Q: How does an antibody grip a patch of exposed hydrophobic side chains bordered by acids and polar backbone? That is the problem on D-alanine--poly(phosphoribitol) ligase subunit 2.

The target sequence is: MENEILALFEKVLSRKVGFHDELIESDILDSILAVDMVLEVQDVYGCMIPPTDVATVLKTPADLARYIEGNR

The starting Fv is: VH: QVQLVQSGAEVKKPGASVKVSCKASGYTFTSYHIHWVRQAPGQGLEWMGYISPNSNQKNYHQNFKDRVTMTRDTSISTAYMELSRLRSDDTAVYYCARGSPNLGLIRAMDPWGQGTTVTVSS VL: DIVMSQSPSSLSASVGDRVTITCKSSQSIYLYIYDENLLAWYQQKPGKSPKLLIYWASNRASGVPDRFSGSGSGTDFTLTISSLQPEDFATYYCQQDLNLWTFGQGTKLEIK

The two are predicted to dock like this:
């Protein structure tokens, strides 16, 4: 799961990120990129992230991996 | 007053490059995305791409990705779009437009620059 | 790309008329995390840059007169001008801003 999630972020961000890197407070994941990630997660994994959880679920790649594993 | 002021008209030959500038004022330049959109004579609007305000992230439409470079100079609040290997069908008005803020939800383009006419002829 | 199709391509109308312009997307442009349809309308007068009228399908941008309204959801959208004024003769574009910011081909509104 880890390598798949990192590849997904690399696709959207056009840069490599670490599995535990904080993406929201660092401004790496801005409002456009956050929407792009939500859409990719929906397309690739069929998972819909609740609107109130987006910032928490996309905070790190590890958080997204945990979410997807819990909702497959 | 939020404004985007673009560089003046350009006349180019096929094969040349053009670099259009877009100077922002009246808002925090580093808080908003900048889009580039072109309009050929008598035609509609064609989205070319954007540059992000913080990460220098760029997203180019596939039609332009091999020929376009979008950059910015935050010290003078100016965005740039460079289009290389110009063809006659690149003749158009080129607009910059302010897009979404990096923390906001509205993604529409407001305001737009006045446009820069680029004419490509032999 | 999400294709945006406008109808009609042009129309003639008189001052005071009610005008509707439709826009159809090739796929849904509803974004569930905003609970909004990511559809904008722009007005462009000859020789001028576009001006934002409507965002999120139905929200008027600042300074836009009440006679302009937007409606629709999913793939089918409408711009309505309730009582046409002389300054409203222009070309109107819809745009999806979900992905790649594609525009409709435009609707030219002319005086009859």
């Amino acid at each position: 799961m880890e390598n798949e999630i990192l590849a997904l972020f690399e696709k959207v961000l056009s840069r490599k990120v670490g599995f535990h890197d904080e993406l929201i407070e660092s401004d790496i994941l801005d409002s456009i990129l956050a929407v792009d990630m939500v859409l990719e997660v929906q397309d690739v994994y069929g998972c819909m992230i609740p609107p109130t959880d987006v910032a928490t679920v996309l905070k790190t790649p590890a958080d997204l991996a945990r979410y997807i594993e819990g909702n497959r | 007053q939020v404004q985007l002021v673009q560089s003046g008209a350009e006349v180019k030959k096929p094969g040349a490059s053009v670099k259009v500038s877009c100077k922002a004022s009246g808002y925090t330049f580093t808080s908003y995305h900048i889009h580039w959109v072109r309009q050929a004579p008598g035609q509609g609007l064609e989205w070319m791409g954007y540059i992000s305000p913080n990460s220098n992230q760029k997203n180019y439409h596939q039609n332009f990705k091999d020929r376009v470079t979008m950059t910015r100079d935050t010290s003078i609040s100016t965005a740039y779009m460079e289009l290389s290997r110009l063809r006659s069908d690149d003749t158009a008005v080129y607009y910059c437009a302010r897009g979404s803020p990096n923390l906001g939800l509205i993604r529409a383009m407001d305001p737009w620059g006045q446009g820069t006419t680029v004419t490509v002829s032999s | 790309d999400i294709v945006m199709s406008q109808s009609p391509s042009s129309l003639s109308a008189s001052v005071g008329d009610r005008v509707t312009i439709t826009c159809k997307s090739s796929q849904s442009i509803y974004l569930y995390i905003y609970d909004e349809n990511l559809l904008a309308w722009y007005q462009q007068k000859p020789g001028k840059s576009p001006k934002l009228l409507i965002y999120w399908a139905s929200n008027r941008a600042s300074g836009v007169p009440d006679r302009f309204s937007g409606s629709g959801s999913g793939t089918d959208f409408t711009l309505t001008i309730s009582s046409l004024q002389p300054e409203d003769f222009a070309t109107y574009y819809c745009q999806q801003d979900l992905n790649l910011w594609t525009f409709g081909q435009g609707t030219k509104l002319e005086i009859k």

A: It has to bury that surface without stranding polar groups. Every structure and outcome here comes from a model and, however plausible, is unverified by experiment. Numbering runs sequentially along each chain, and residues without VH or VL belong to the target.

Initially, VH Tyr50 and VL Trp101 meet Ile32, the VH loops hydrogen-bond to Asp30 and Ser31, and CDR-L1 covers the helix bearing Val35, Val38 and Leu39.

Q: How does VH Pro101Asn with VL Ile33Phe alter recognition?

A: Predicted recognition worsens. In the starting design, our incumbent, the VH Pro101 backbone hydrogen-bonds to Ser31 and VL Ile33 rests against Val38. The candidate has no reliable placement; a looser CDR-H3 or an oversized ring could be responsible.

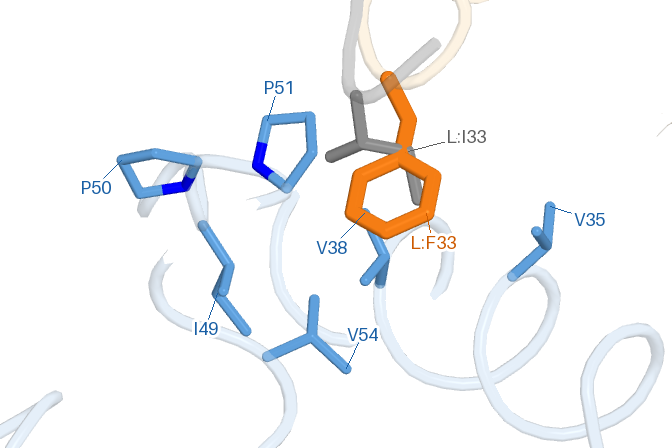
VL Ile33Phe near Val35, Val38 and Pro51, with the old side chain gray, the new orange and target residues blue. Dashes in these pictures mark polar contacts in a single prediction; the text follows the consensus of the predictions, so the two can differ.

Q: What does VH Pro101Gln with VL Ile33Lys do to binding?

A: It greatly weakens predicted binding, leaving the docking uncertain. Proline's rigidity is lost again, and a charge beside Val38 is probably costly to bury.

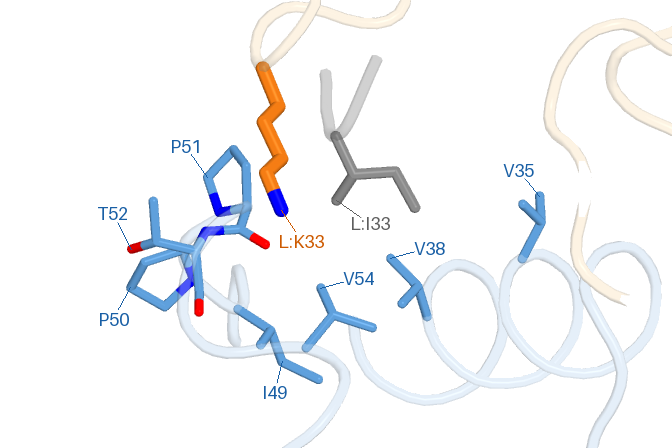
VL Ile33Lys, overlaid on the incumbent's pose, near Val35, Val38 and Pro51.

Q: Would VH Asn102Tyr with VL Tyr32Leu make a stronger or weaker binder?

A: Much weaker, the model suggests, with no dependable arrangement. VH Asn102 ordinarily pairs backbone to backbone with Ser31. VL Tyr32 lies against Val38, Gln42 and Met48 and hydrogen-bonds to the Ile49 backbone, which leucine's side chain cannot do.

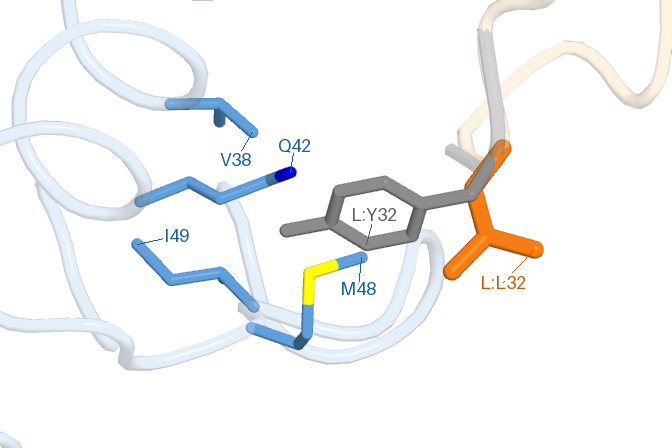
VL Tyr32Leu among Val38, Gln42, Met48 and Ile49.

Q: Is VH Gln57Arg with VH Ser100Tyr better, worse or a tie?

A: Far worse, as computed. In the incumbent, VH Gln57 touches Leu33, while the small VH Ser100 grazes Ser31 and Ile32. Both replacements add bulk, but their contacts cannot be trusted.

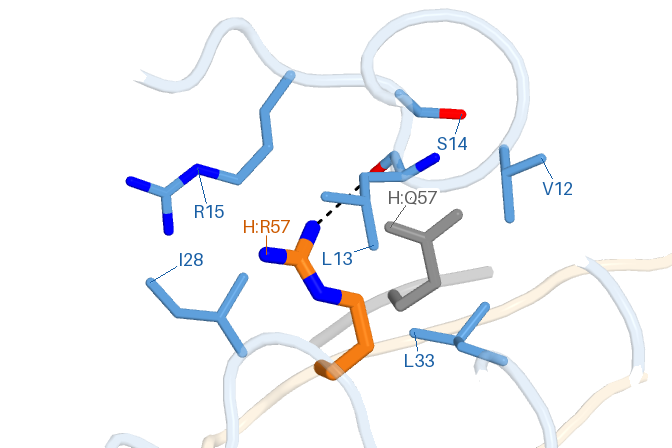
VH Gln57Arg near Val12, Leu13, Arg15 and Leu33.

Q: True or false: VH Gln57Arg alone binds about as well as the incumbent?

A: False; it is predicted to bind better and becomes the incumbent. This CDR-H2 arginine keeps the Leu33 contact and reaches far enough to hydrogen-bond to the Val12 backbone. That implicates VH Ser100Tyr in the previous loss, perhaps through crowding.

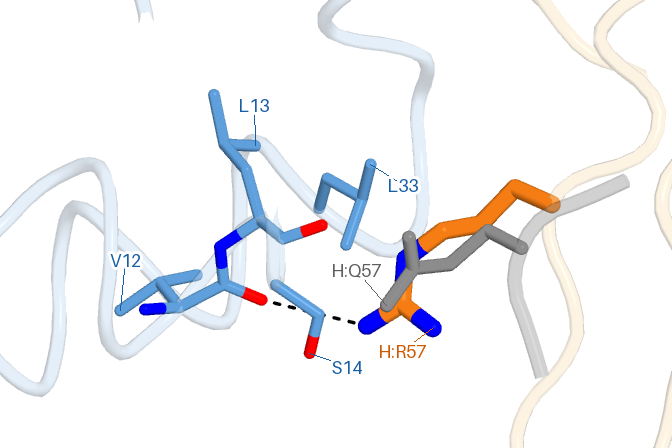
VH Gln57Arg beside Val12, Leu13, Ser14 and Leu33.

Q: How does VH Asn102Glu with VL Ile33Tyr change recognition?

A: Modelled recognition worsens sharply, and no clear complex emerges. VL Ile33 now nestles among Val35, Val38 and Pro51, where tyrosine may be too large. Glutamate also brings negative charge toward an acidic loop.

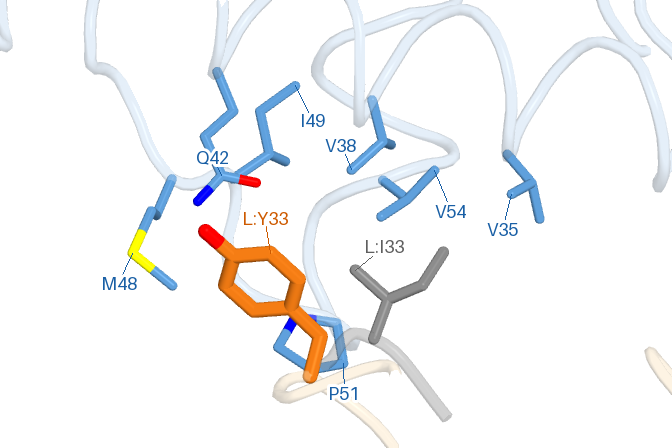
VL Ile33Tyr, overlaid on the incumbent's pose, near Val35, Val38 and Pro51.

Q: What does VH Tyr50Thr do to binding?

A: It is expected to weaken binding severely. The CDR-H2 tyrosine leans on Ile32, and without it the Fv cannot be placed reliably. Threonine is probably too short to cover that hydrophobic side chain.

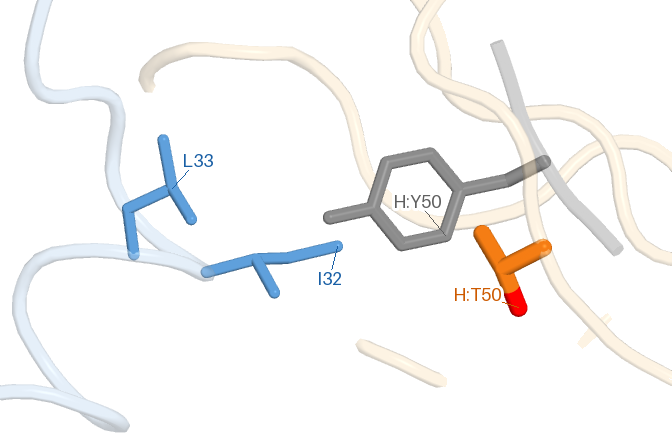
VH Tyr50Thr beside Ile32 and Leu33.

Q: With VH His33Val and VH Asn102His, is the binder stronger or weaker?

A: Much weaker in the prediction, with an unsettled interface. VH His33 in CDR-H1 touches Ile32 and hydrogen-bonds to Asp30, a bond valine's side chain cannot supply. The mutation beside Ser31 may also contribute.

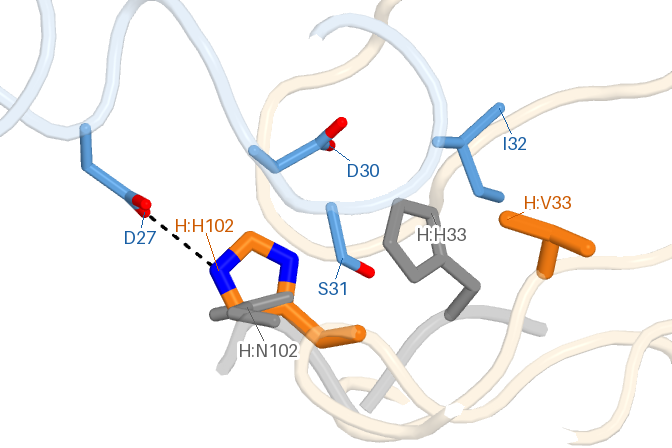
VH Asn102His and VH His33Val with Asp27, Asp30, Ser31 and Ile32.

Q: Better, worse or tie for VH Arg107Glu with VL Leu31Trp?

A: Far worse by prediction, and the new contacts are unclear. VH Arg107 only brushes Ser31, Ile32 and Val35, while VL Leu31 sits on Val35 and Leu39. Charge reversal facing an acidic protein, or tryptophan's bulk against the helix, could explain it.

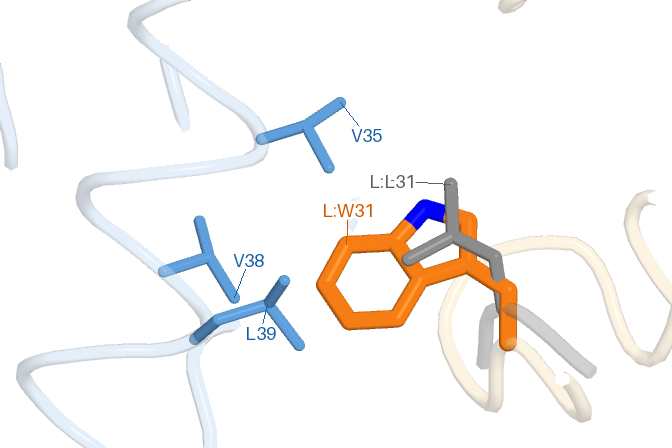
VL Leu31Trp near Val35, Val38 and Leu39.

Q: VH His33Tyr and the incumbent bind about equally. True or false?

A: False; its computed binding is far worse, with no trustworthy geometry. Tyrosine is also aromatic and can hydrogen-bond, so histidine's compact fit against Asp30 and Ile32 seems to matter.

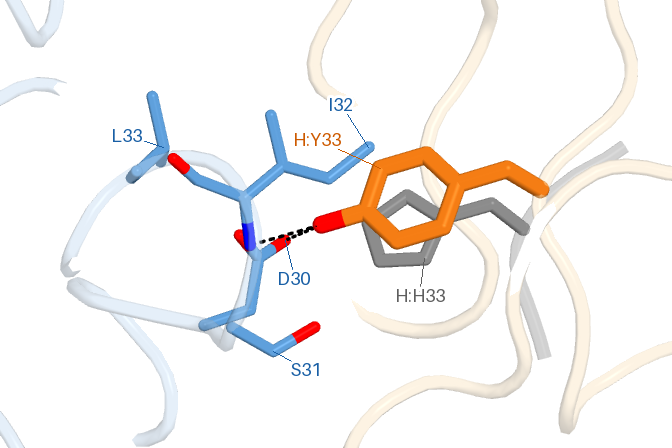
VH His33Tyr beside Asp30, Ser31, Ile32 and Leu33.

Q: How is recognition affected by VH Pro101His with VH Gly104Gln?

A: It worsens greatly in the model, which finds no convincing fit. The proline backbone bonds to Ser31 and the glycine skims it. Both residues have unusual backbone preferences, so replacing them may reshape CDR-H3.

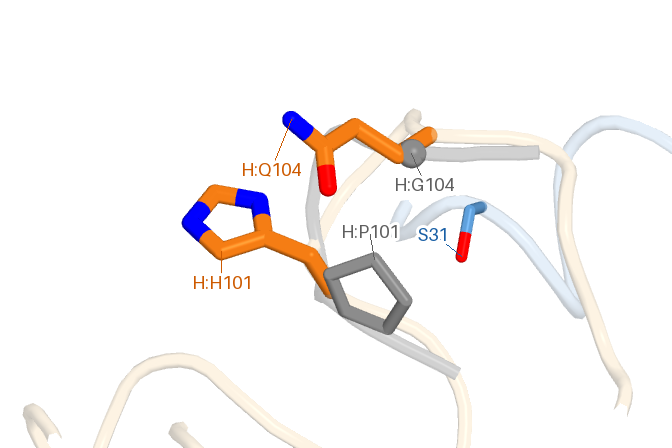
VH Pro101His and VH Gly104Gln around Ser31.

Q: What does VH Leu103Arg with VL Ala61Leu do to binding?

A: It strengthens predicted binding, and both mutations enter the incumbent. VH Leu103 hardly reaches Ser31, whereas arginine forms salt bridges with Glu25 and Asp27 and hydrogen-bonds to the Glu25 backbone. VH Arg107 also settles against Val35. VL position 61 has no consistent target contact before or after, so the new arginine is the likelier cause, though no candidate isolates it.

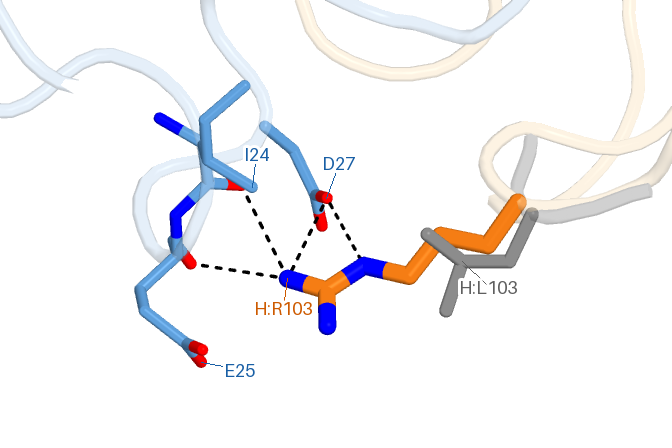
VH Leu103Arg with Ile24, Glu25 and Asp27.

Q: Would VH Ser52Asn with VH Arg57Phe be stronger or weaker?

A: Much weaker, as modelled, with its orientation in doubt. Phenylalanine might cover Leu33 but cannot reproduce arginine's bond to the Val12 backbone. VH Ser52 lies just within reach of Asp30, where asparagine could intrude.

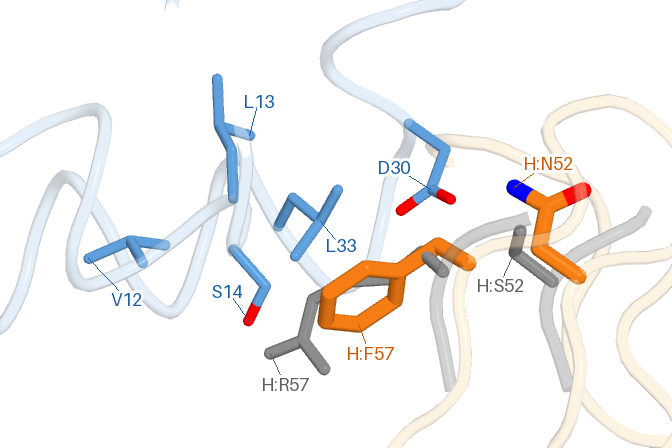
VH Arg57Phe and VH Ser52Asn, overlaid on the incumbent's pose, near Val12, Asp30 and Leu33.

Q: How would you tag VL Tyr32Phe: better, worse or tie?

A: Far worse in the prediction. The ring still meets Val38 and Met48 and also touches Gln42, but the hydrogen bond to the Ile49 backbone disappears, and VH Arg107 loses Val35. The hydroxyl appears to anchor CDR-L1 in a way that packing alone cannot.

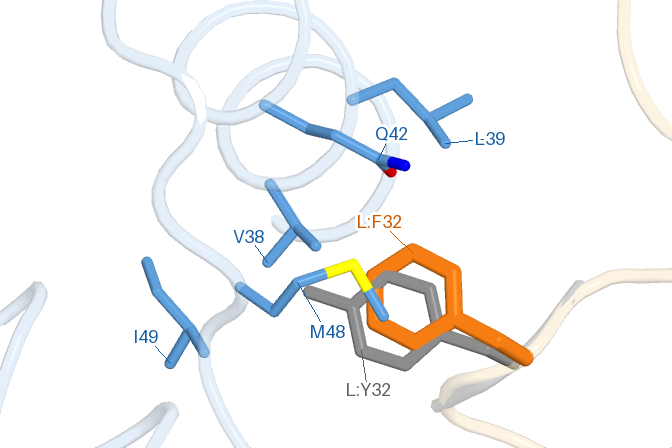
VL Tyr32Phe among Val38, Gln42, Met48 and Ile49.

Q: True or false: VL Asn99Arg leaves binding about the same?

A: False; modelled binding improves, making this the incumbent. The CDR-L3 asparagine has no persistent partner, but arginine lies along Leu39 and forms a salt bridge with Asp43, apparently suiting both its hydrocarbon stem and its charged tip. VL Leu98 takes over from VL Leu31 on Leu39, and VL Ile33 loses Val35.

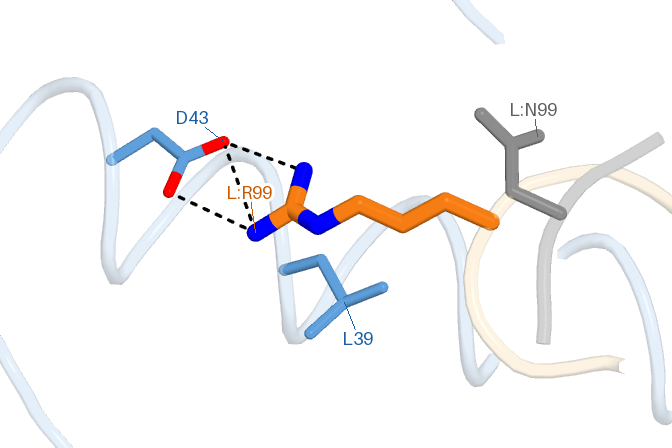
VL Asn99Arg with Leu39 and Asp43.

Q: How does VL Leu98Tyr alter recognition?

A: Predicted recognition becomes far worse. Tyrosine touches Leu39 as leucine does, but VH Arg103 loses a hydrogen bond that it makes to the Ile24 backbone in the incumbent. These contacts do not fully explain so large a drop.

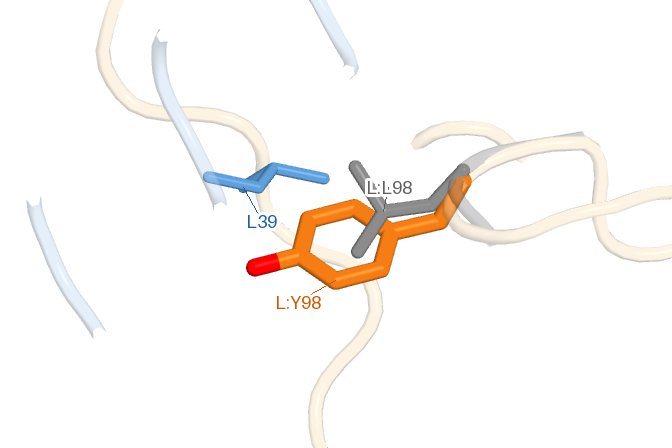
VL Leu98Tyr beside Leu39.

Q: What does VH Asn102Ile do to binding?

A: Nothing notable; computed binding holds steady, and the incumbent stays. The backbone pairing with Ser31 survives, presumably because it does not need asparagine's side chain. Added contact with Asp27 and further backbone bonding to Ser31 may offset the loss of the VH Arg103 bond to Ile24.

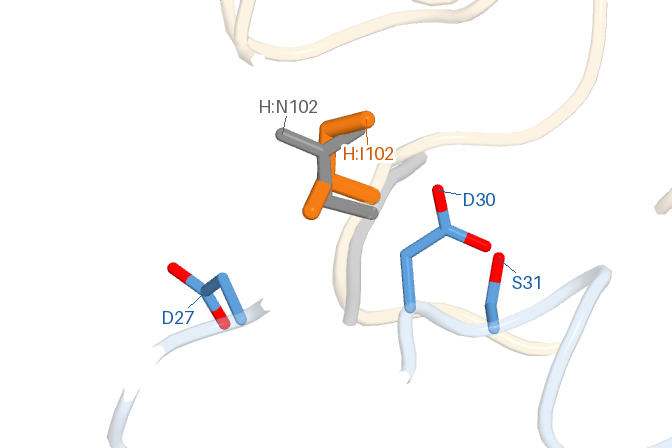
VH Asn102Ile near Asp27, Asp30 and Ser31.

Q: Which candidate ranks best overall?

A: The one carrying VH Gln57Arg, VH Leu103Arg, VL Ala61Leu and VL Asn99Arg. It is predicted to bind far better than the starting Fv, with a confidently modelled interface.

Its sequence is: VH: QVQLVQSGAEVKKPGASVKVSCKASGYTFTSYHIHWVRQAPGQGLEWMGYISPNSNRKNYHQNFKDRVTMTRDTSISTAYMELSRLRSDDTAVYYCARGSPNRGLIRAMDPWGQGTTVTVSS VL: DIVMSQSPSSLSASVGDRVTITCKSSQSIYLYIYDENLLAWYQQKPGKSPKLLIYWASNRLSGVPDRFSGSGSGTDFTLTISSLQPEDFATYYCQQDLRLWTFGQGTKLEIK

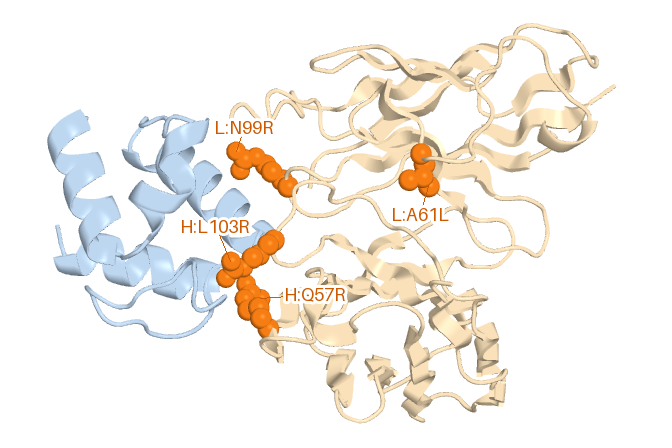
The final complex, with the target pale blue, the binder pale orange and side chains differing from the start as orange spheres.

Q: What does this target want from a binder?

A: The predictions favor a closely fitted hydrophobic centre: aromatic VH Tyr50 and VL Trp101 on Ile32, VL Leu31 and VL Tyr34 on Val35, VL Ile33 on Val38, and VL Leu98 on Leu39. They also favor precise hydrogen bonds, from VH His33 to Asp30, the CDR-H3 backbone to Ser31, and the VL Tyr32 hydroxyl to the Ile49 backbone.

Around the rim they prefer long, positive side chains: VH Arg57 for the Val12 and Leu13 backbone, VL Arg99 for Asp43, and probably VH Arg103 for Asp27.

They argue against shrinking VH Tyr50, removing the VL Tyr32 hydroxyl, or putting tyrosine at VH 33, VH 100 or VL 98. VH 102 tolerates isoleucine. Keeping VH Pro101, VH Gly104 and VL Ile33 looks prudent, though that evidence comes only from paired mutations.